Scientist: How does an antibody grip a surface where arginines and glutamates lie among greasy side chains? That is the problem at this site on a bacterial DUF2007 domain-containing protein.

The target sequence is MSDQEAAVAELERVGFRVVRRTSALVFLVHPEYPGLLVRVGTVFVVAERDGVEQARQRLETLDVETLLGRAKEQRTEPME

The starting antibody Fv is VH: QVQLQQSAAELARPGASVKMSCKASGYSSANYFMHWVKQRPGQGLEWIGYIDLFEGITEYNQNFKDKTTLTADKSSSTAYMQLNSLTSEDSAVYYCARENILNRLDYWGQGTLVTVSA VL: DIVLTQSPASLAVSLGQRATISCRASESVIYNGNNFLNWFQQTPGQPPKLLIYGASNLESGVPARFSGSGSGTDFSLNIHPMEEDDTAMYFCQQLKNSHTTFGGGTKLEIK

Modelled complex:
Amino acid sequence: MSDQEAAVAELERVGFRVVRRTSALVFLVHPEYPGLLVRVGTVFVVAERDGVEQARQRLETLDVETLLGRAKEQRTEPME
Amino acid sequence: QVQLQQSAAELARPGASVKMSCKASGYSSANYFMHWVKQRPGQGLEWIGYIDLFEGITEYNQNFKDKTTLTADKSSSTAYMQLNSLTSEDSAVYYCARENILNRLDYWGQGTLVTVSA
Amino acid sequence: DIVLTQSPASLAVSLGQRATISCRASESVIYNGNNFLNWFQQTPGQPPKLLIYGASNLESGVPARFSGSGSGTDFSLNIHPMEEDDTAMYFCQQLKNSHTTFGGGTKLEIK
Repeated sequence: MSDQEAAVAELERVGFRVVRRTSALVFLVHPEYPGLLVRVGTVFVVAERDGVEQARQRLETLDVETLLGRAKEQRTEPME
Repeated sequence: QVQLQQSAAELARPGASVKMSCKASGYSSANYFMHWVKQRPGQGLEWIGYIDLFEGITEYNQNFKDKTTLTADKSSSTAYMQLNSLTSEDSAVYYCARENILNRLDYWGQGTLVTVSA
Repeated sequence: DIVLTQSPASLAVSLGQRATISCRASESVIYNGNNFLNWFQQTPGQPPKLLIYGASNLESGVPARFSGSGSGTDFSLNIHPMEEDDTAMYFCQQLKNSHTTFGGGTKLEIK
């Protein structure tokens, strides 16, 4: 199982649903977090709300609770 | 407030290359794709491909894979399309269009006219 | 690639009447329970304008006289009542997978 497949599976396990998939990217939403979009790439998992990146983690170190917490708390800060 | 501003019309000779730009303003997001679409006079819309501005991932219509190169500059929120080995068949308006991930091409540039003549 | 076939190629409709444009896909455009089929309007010299997304959802700012219906492979765009401003080309578009395609277009005119 690739790191991408593992990240997607973990996100699905906690209630995310895949809404778009390309050759290299998977996009997920969660019904309990309206406006939150999670992108699983080849290196990073990125959470975005209303077009603004909220959180970013490497695939191999994905921690969904931290990803969700930072995404909810980082309303206006630019990504580093 | 989102705007897509495309570069000026191009007049080119057969065999040349042109590179056009599409600058996004009012918004920058890792979760959108920039699509490119060709329209010849009086004709329908032909999808060329897209680029993901965050990781630079591209997808091409096979009919355009050898004709076009899609690139981007994240720092300026600008997508580029280069057309190579121009022929009269490349004379068209070329649009950029933003995809909101949920399959909505919601904002379009004004188009760049390319005219190829001897 | 999914081929989209629009019909008719040209349509003339009297003011106040109903215009109906069809789009048929060569395979289902459903992904994860949703239809990935959009409708666009294009007037001469202008870029396309999104009217309907997800087969039946009206884009913000589009008049309610536009509606979309259908699922899977067979879709329709309806305009009722027809107004002068509706004279344009209309395209369906699918974005089910990584590759999008467009229908061939329908020219709509006032009769």

Colleague: It has to cover nonpolar patches while giving the charges partners. All structures and binding effects here are predictions, not measurements. Numbering runs sequentially along each chain.

Scientist: What does heavy-chain L to I at position 102, in CDR-H3, do?

Colleague: It is predicted to improve binding. Leucine only grazes target V19, whereas isoleucine rests against target L37. Light-chain Y31 also gains a hydrogen bond to target R21. The earlier branch in the side chain may fit this nonpolar spot better. This design becomes the current lead.

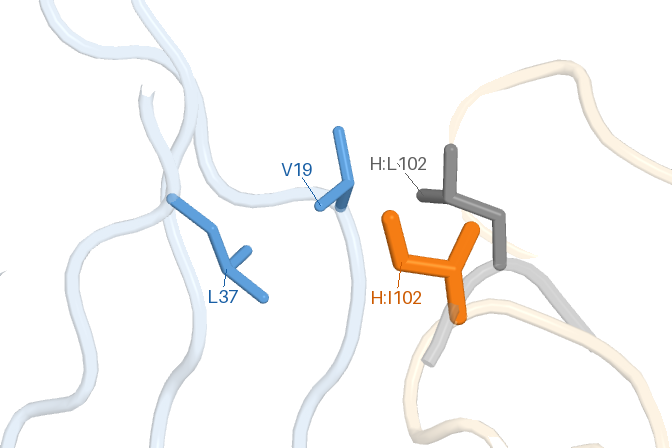
Heavy-chain L to I at position 102 near target V19 and L37, with the old side chain gray, the new one orange and target residues blue. Throughout, dashed lines are the polar contacts of just the one model drawn; the description keeps to bonds found in a majority of the models.

Scientist: And heavy-chain F to L at position 54, in CDR-H2?

Colleague: The calculation favors it, so it is carried forward. Leucine keeps the ring's contacts with target R39 and F44 but gives up V46 and R56. Meanwhile heavy-chain E55 gains hydrogen bonds to the backbone of target V43 and F44. The smaller side chain may let its neighbor settle in.

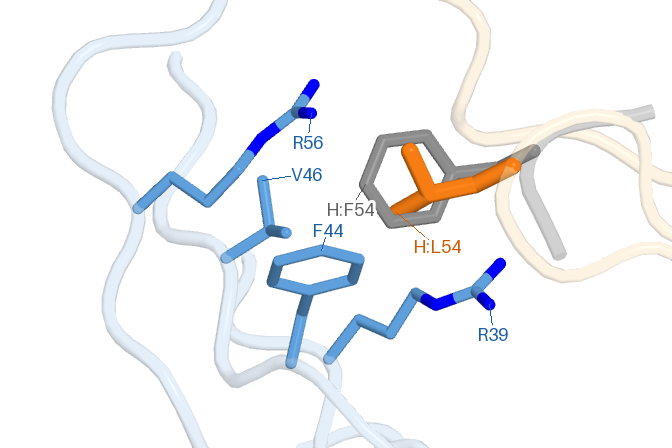
Heavy-chain F to L at position 54, with target R39, F44, V46 and R56.

Scientist: What about heavy-chain N to S at position 31, in CDR-H1?

Colleague: Predicted binding is about the same, and the current lead stays. Asparagine hydrogen-bonds to target R39 and lies against E48, while serine hydrogen-bonds to E48. One polar contact seems to replace another.

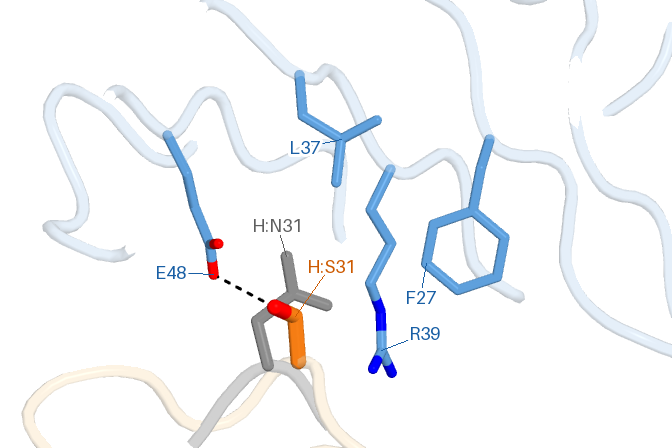
Heavy-chain N to S at position 31, with target F27, L37, R39 and E48.

Scientist: Nearby, heavy-chain S to V at position 29?

Colleague: That design is predicted to bind worse. The serine hydroxyl hydrogen-bonds to target E48, which valine's side chain cannot do, and valine finds no lasting contact. Heavy-chain N31 also loses its bond to target R39. Those polar losses probably explain the drop.

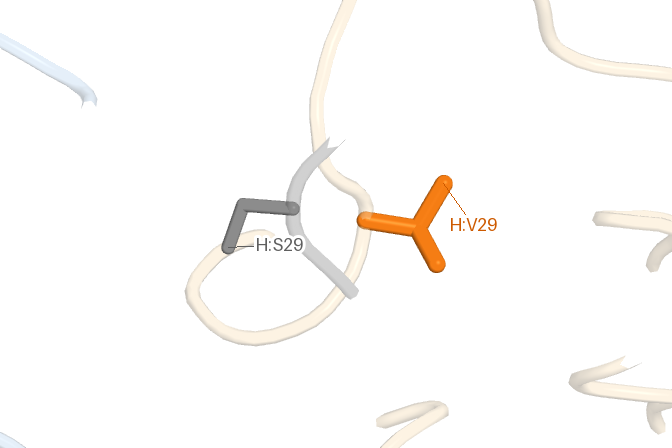
Heavy-chain S to V at position 29, with the old binder laid onto the new pose and no target residue close enough to draw.

Scientist: Suppose we combine heavy-chain L to F at position 53, heavy-chain I to M at position 101 and light-chain I to L at position 30?

Colleague: The combination is superior by the score and becomes the current lead. In CDR-H3, flexible M101 reaches target F27 as well as L37, which isoleucine already touched. The other substituted positions make no stable contact before or after. Light-chain S98 gains a hydrogen bond to target S23, while heavy-chain E55 loses its salt bridge to R39. No single substitution can take the credit.

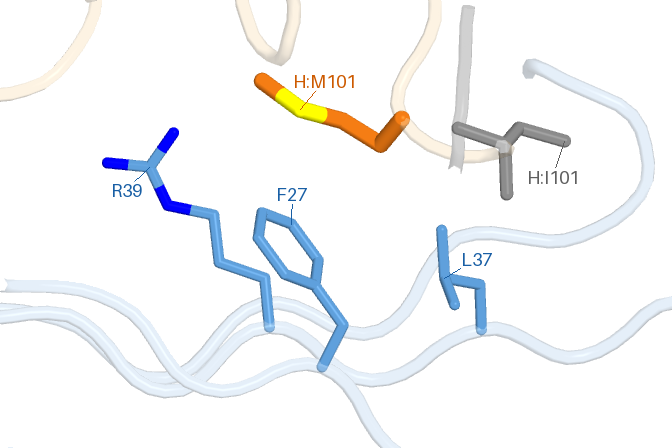
Heavy-chain I to M at position 101, with target F27, L37 and R39.

Scientist: How does heavy-chain S to N at position 28 fare?

Colleague: The calculation is indifferent, so it is not kept. Serine has no consistent partner, and asparagine only brushes target E53. Despite some new contacts elsewhere, this CDR-H1 position seems peripheral.

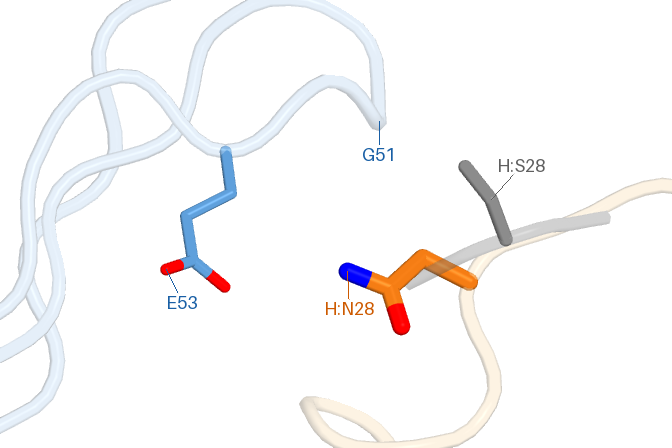
Heavy-chain S to N at position 28, with target G51 and E53.

Scientist: Take heavy-chain D to F at position 52, heavy-chain L to F at position 54 and light-chain N to Y at position 97 together.

Colleague: That design is far less likely to bind, by the model, and has no reliable placement on the target. Phenylalanine cannot reproduce the salt bridge from heavy-chain D52 to target R39. Rings also replace heavy-chain L54 and light-chain N97, which skims target R20 to T22. Lost charge pairing or crowding could be responsible, but I cannot separate them.

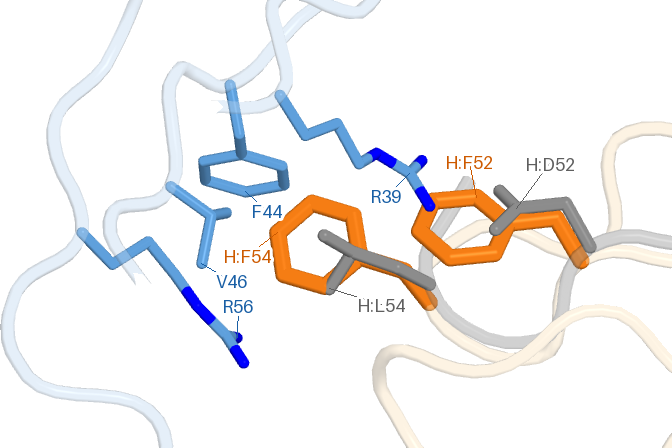
Heavy-chain L to F at position 54 and D to F at position 52, laid onto the earlier design's pose, with target R39, F44, V46 and R56.

Scientist: What happens with light-chain F to L at position 36, in CDR-L1?

Colleague: It is predicted to impair binding. The ring lies against target R20, whereas leucine merely grazes V19. Light-chain L95 picks up contact with R20, but a flat aromatic face probably suits that arginine better.

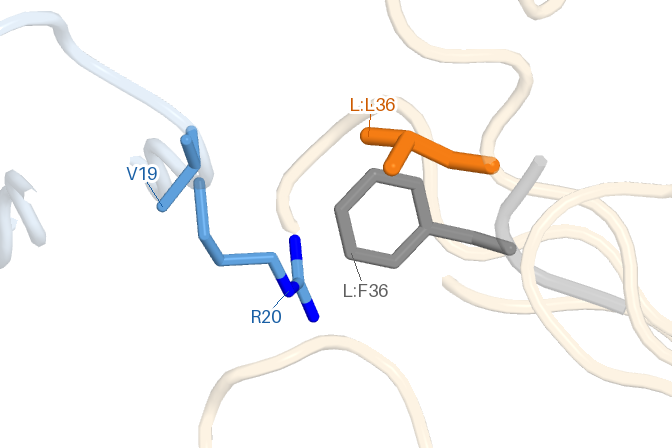
Light-chain F to L at position 36, with target V19 and R20.

Scientist: And heavy-chain L to F at position 54 by itself?

Colleague: The calculation disfavors it. The ring again adds target V46 and R56 to its contacts. Heavy-chain E55 regains its salt bridge with target R39, but loses contact with G41 and T42 and its hydrogen bond to the V43 backbone. Both directions of this swap suggest that seating E55 on that loop matters more than the ring's extra reach.

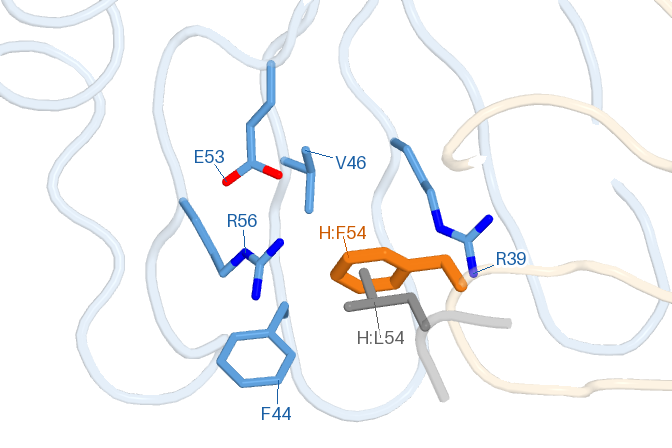
Heavy-chain L to F at position 54, with target R39, F44, V46, E53 and R56.

Scientist: What of light-chain Y to V at position 31, in CDR-L1?

Colleague: It is inferior by the score. Tyrosine lies along the target strand from V18 to R21 and hydrogen-bonds to R21. Valine, apparently too short, holds none of this, and light-chain S98 loses its bonds to target S23.

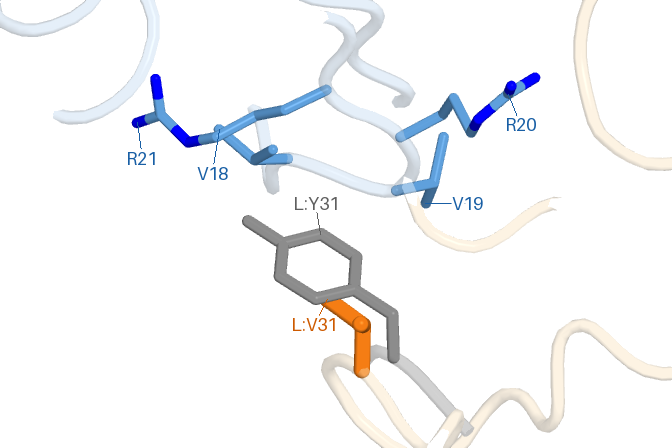
Light-chain Y to V at position 31, with target V18, V19, R20 and R21.

Scientist: Consider heavy-chain Y to A at position 50, heavy-chain E to M at position 55 and light-chain L to V at position 95.

Colleague: Together they are predicted to bind far worse, and no trustworthy pose emerges. In the current lead, heavy-chain E55 hydrogen-bonds to the target backbone from T42 to F44, a role methionine suits poorly. That is my main suspect. However, heavy-chain Y50 brushes target T22 and the light-chain L95 backbone bonds to R20, so those substitutions may contribute.

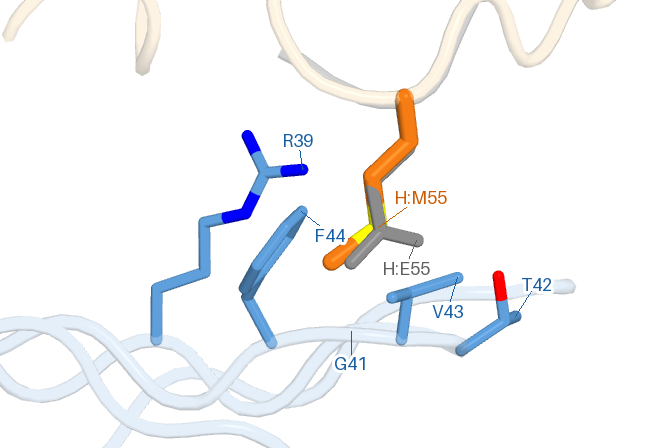
Heavy-chain E to M at position 55, laid onto the earlier design's pose, with target R39, G41, T42, V43 and F44.

Scientist: How about light-chain S to G at position 98, in CDR-L3?

Colleague: The score hardly moves, and serine stays. Its hydrogen bonds to target S23 disappear, and glycine only skims R20 to T22. Those bonds may be worth little more than bonds to water.

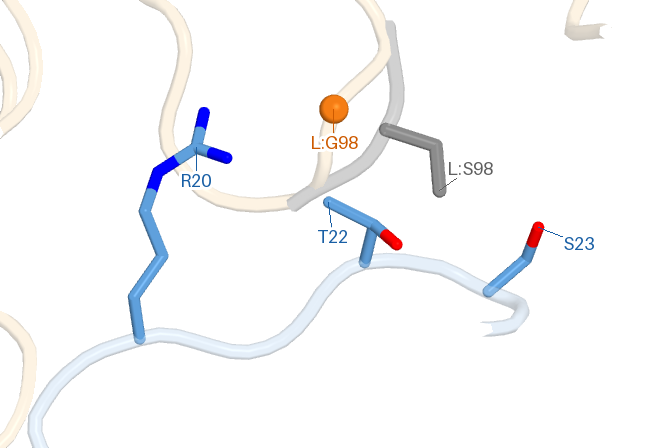
Light-chain S to G at position 98, with target R20, T22 and S23.

Scientist: And heavy-chain M to G at position 101?

Colleague: The model rates it about equal, so the current lead stands. Contact with target F27 and L37 goes, but the glycine backbone hydrogen-bonds to R20, perhaps compensating. This cautions against crediting methionine for the earlier combination's gain.

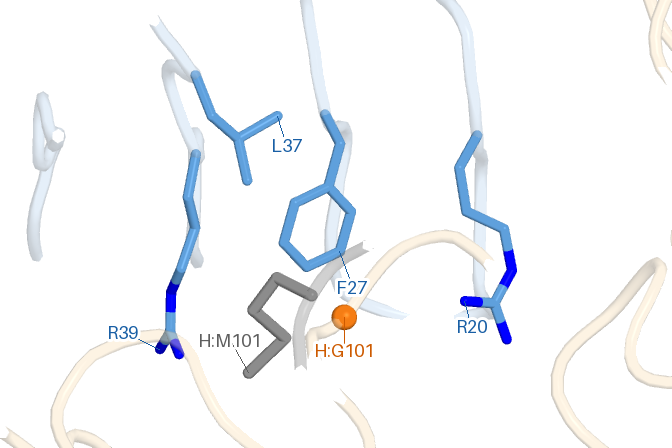
Heavy-chain M to G at position 101, with target R20, F27, L37 and R39.

Scientist: What does heavy-chain N to L at position 31 give?

Colleague: No real change in predicted binding, and it is not adopted. Asparagine now only brushes target R39, V46, E48 and E53, while leucine rests on V46 and E48. Taken with the serine result, this suggests a tolerant position.

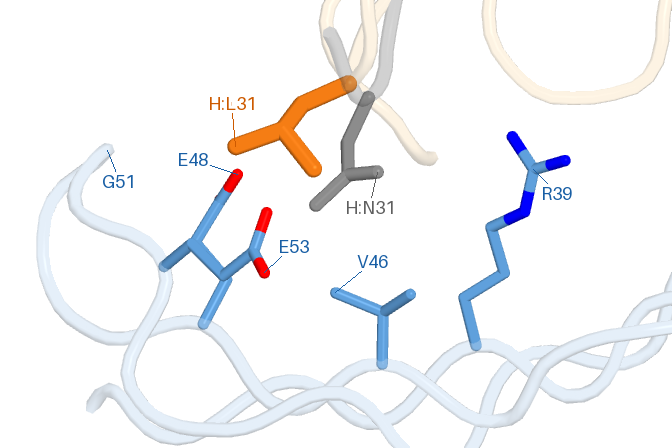
Heavy-chain N to L at position 31, with target R39, V46, E48, G51 and E53.

Scientist: What about heavy-chain D to G at position 52, heavy-chain I to D at position 102 and light-chain F to L at position 36 together?

Colleague: The calculation strongly disfavors them and cannot place the antibody with confidence. They remove the salt bridge to target R39, put a charge where isoleucine met L37, and take the ring off R20. Only the light-chain substitution has been seen alone, with a smaller penalty, so the others probably add to the damage.

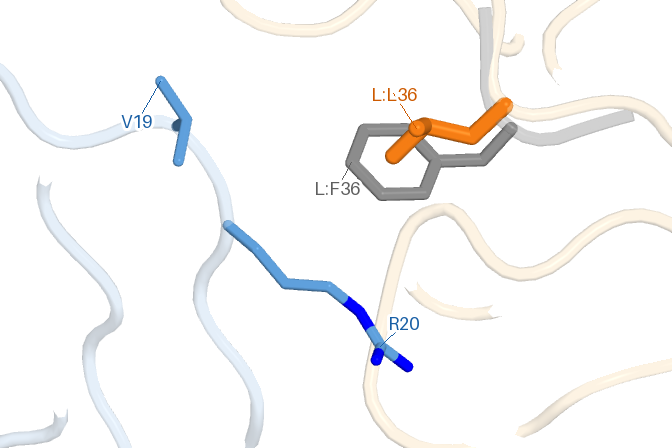
Light-chain F to L at position 36, laid onto the earlier design's pose, with target V19 and R20.

Scientist: Which design comes out best overall?

Colleague: The current lead, with heavy-chain F53, L54, M101 and I102 and light-chain L30. It is predicted to bind far better than the start, although confidence in its interface is moderate.

Its sequence is VH: QVQLQQSAAELARPGASVKMSCKASGYSSANYFMHWVKQRPGQGLEWIGYIDFLEGITEYNQNFKDKTTLTADKSSSTAYMQLNSLTSEDSAVYYCARENMINRLDYWGQGTLVTVSA VL: DIVLTQSPASLAVSLGQRATISCRASESVLYNGNNFLNWFQQTPGQPPKLLIYGASNLESGVPARFSGSGSGTDFSLNIHPMEEDDTAMYFCQQLKNSHTTFGGGTKLEIK

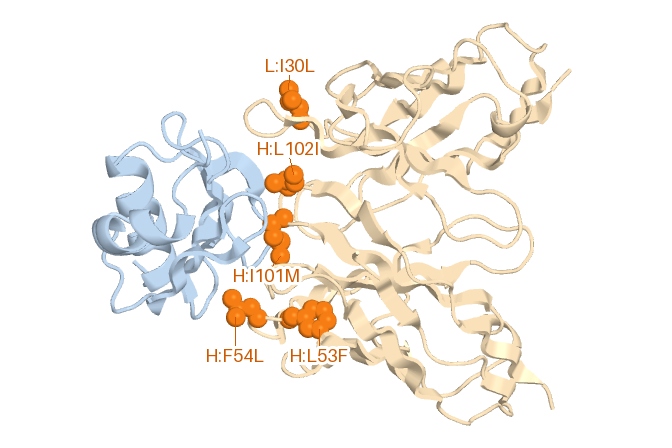
The final complex, with the target pale blue, the binder pale orange and side chains that differ from the start as orange spheres.

Scientist: So what does this target want from a binder?

Colleague: The predictions favor aromatics at light-chain 31 and 36 along the target's V18 to R21 strand, isoleucine at heavy-chain 102 against target L37, and leucine at heavy-chain 54 beside target F44. Heavy-chain 29 prefers serine to valine.

The favored design also has acidic side chains: heavy-chain D52 pairs with target R39, E99 pairs with R20, and E55 grips the G41 to F44 stretch. These assignments are less certain, since D52 and E55 change only in combinations and E99 is never varied. Heavy-chain 28, 31 and 101 and light-chain 98 tolerate the substitutions tried.

By the model, avoid trading the light-chain rings for smaller aliphatic side chains, putting phenylalanine at heavy-chain 54, or making combinations that strip the acids from CDR-H2.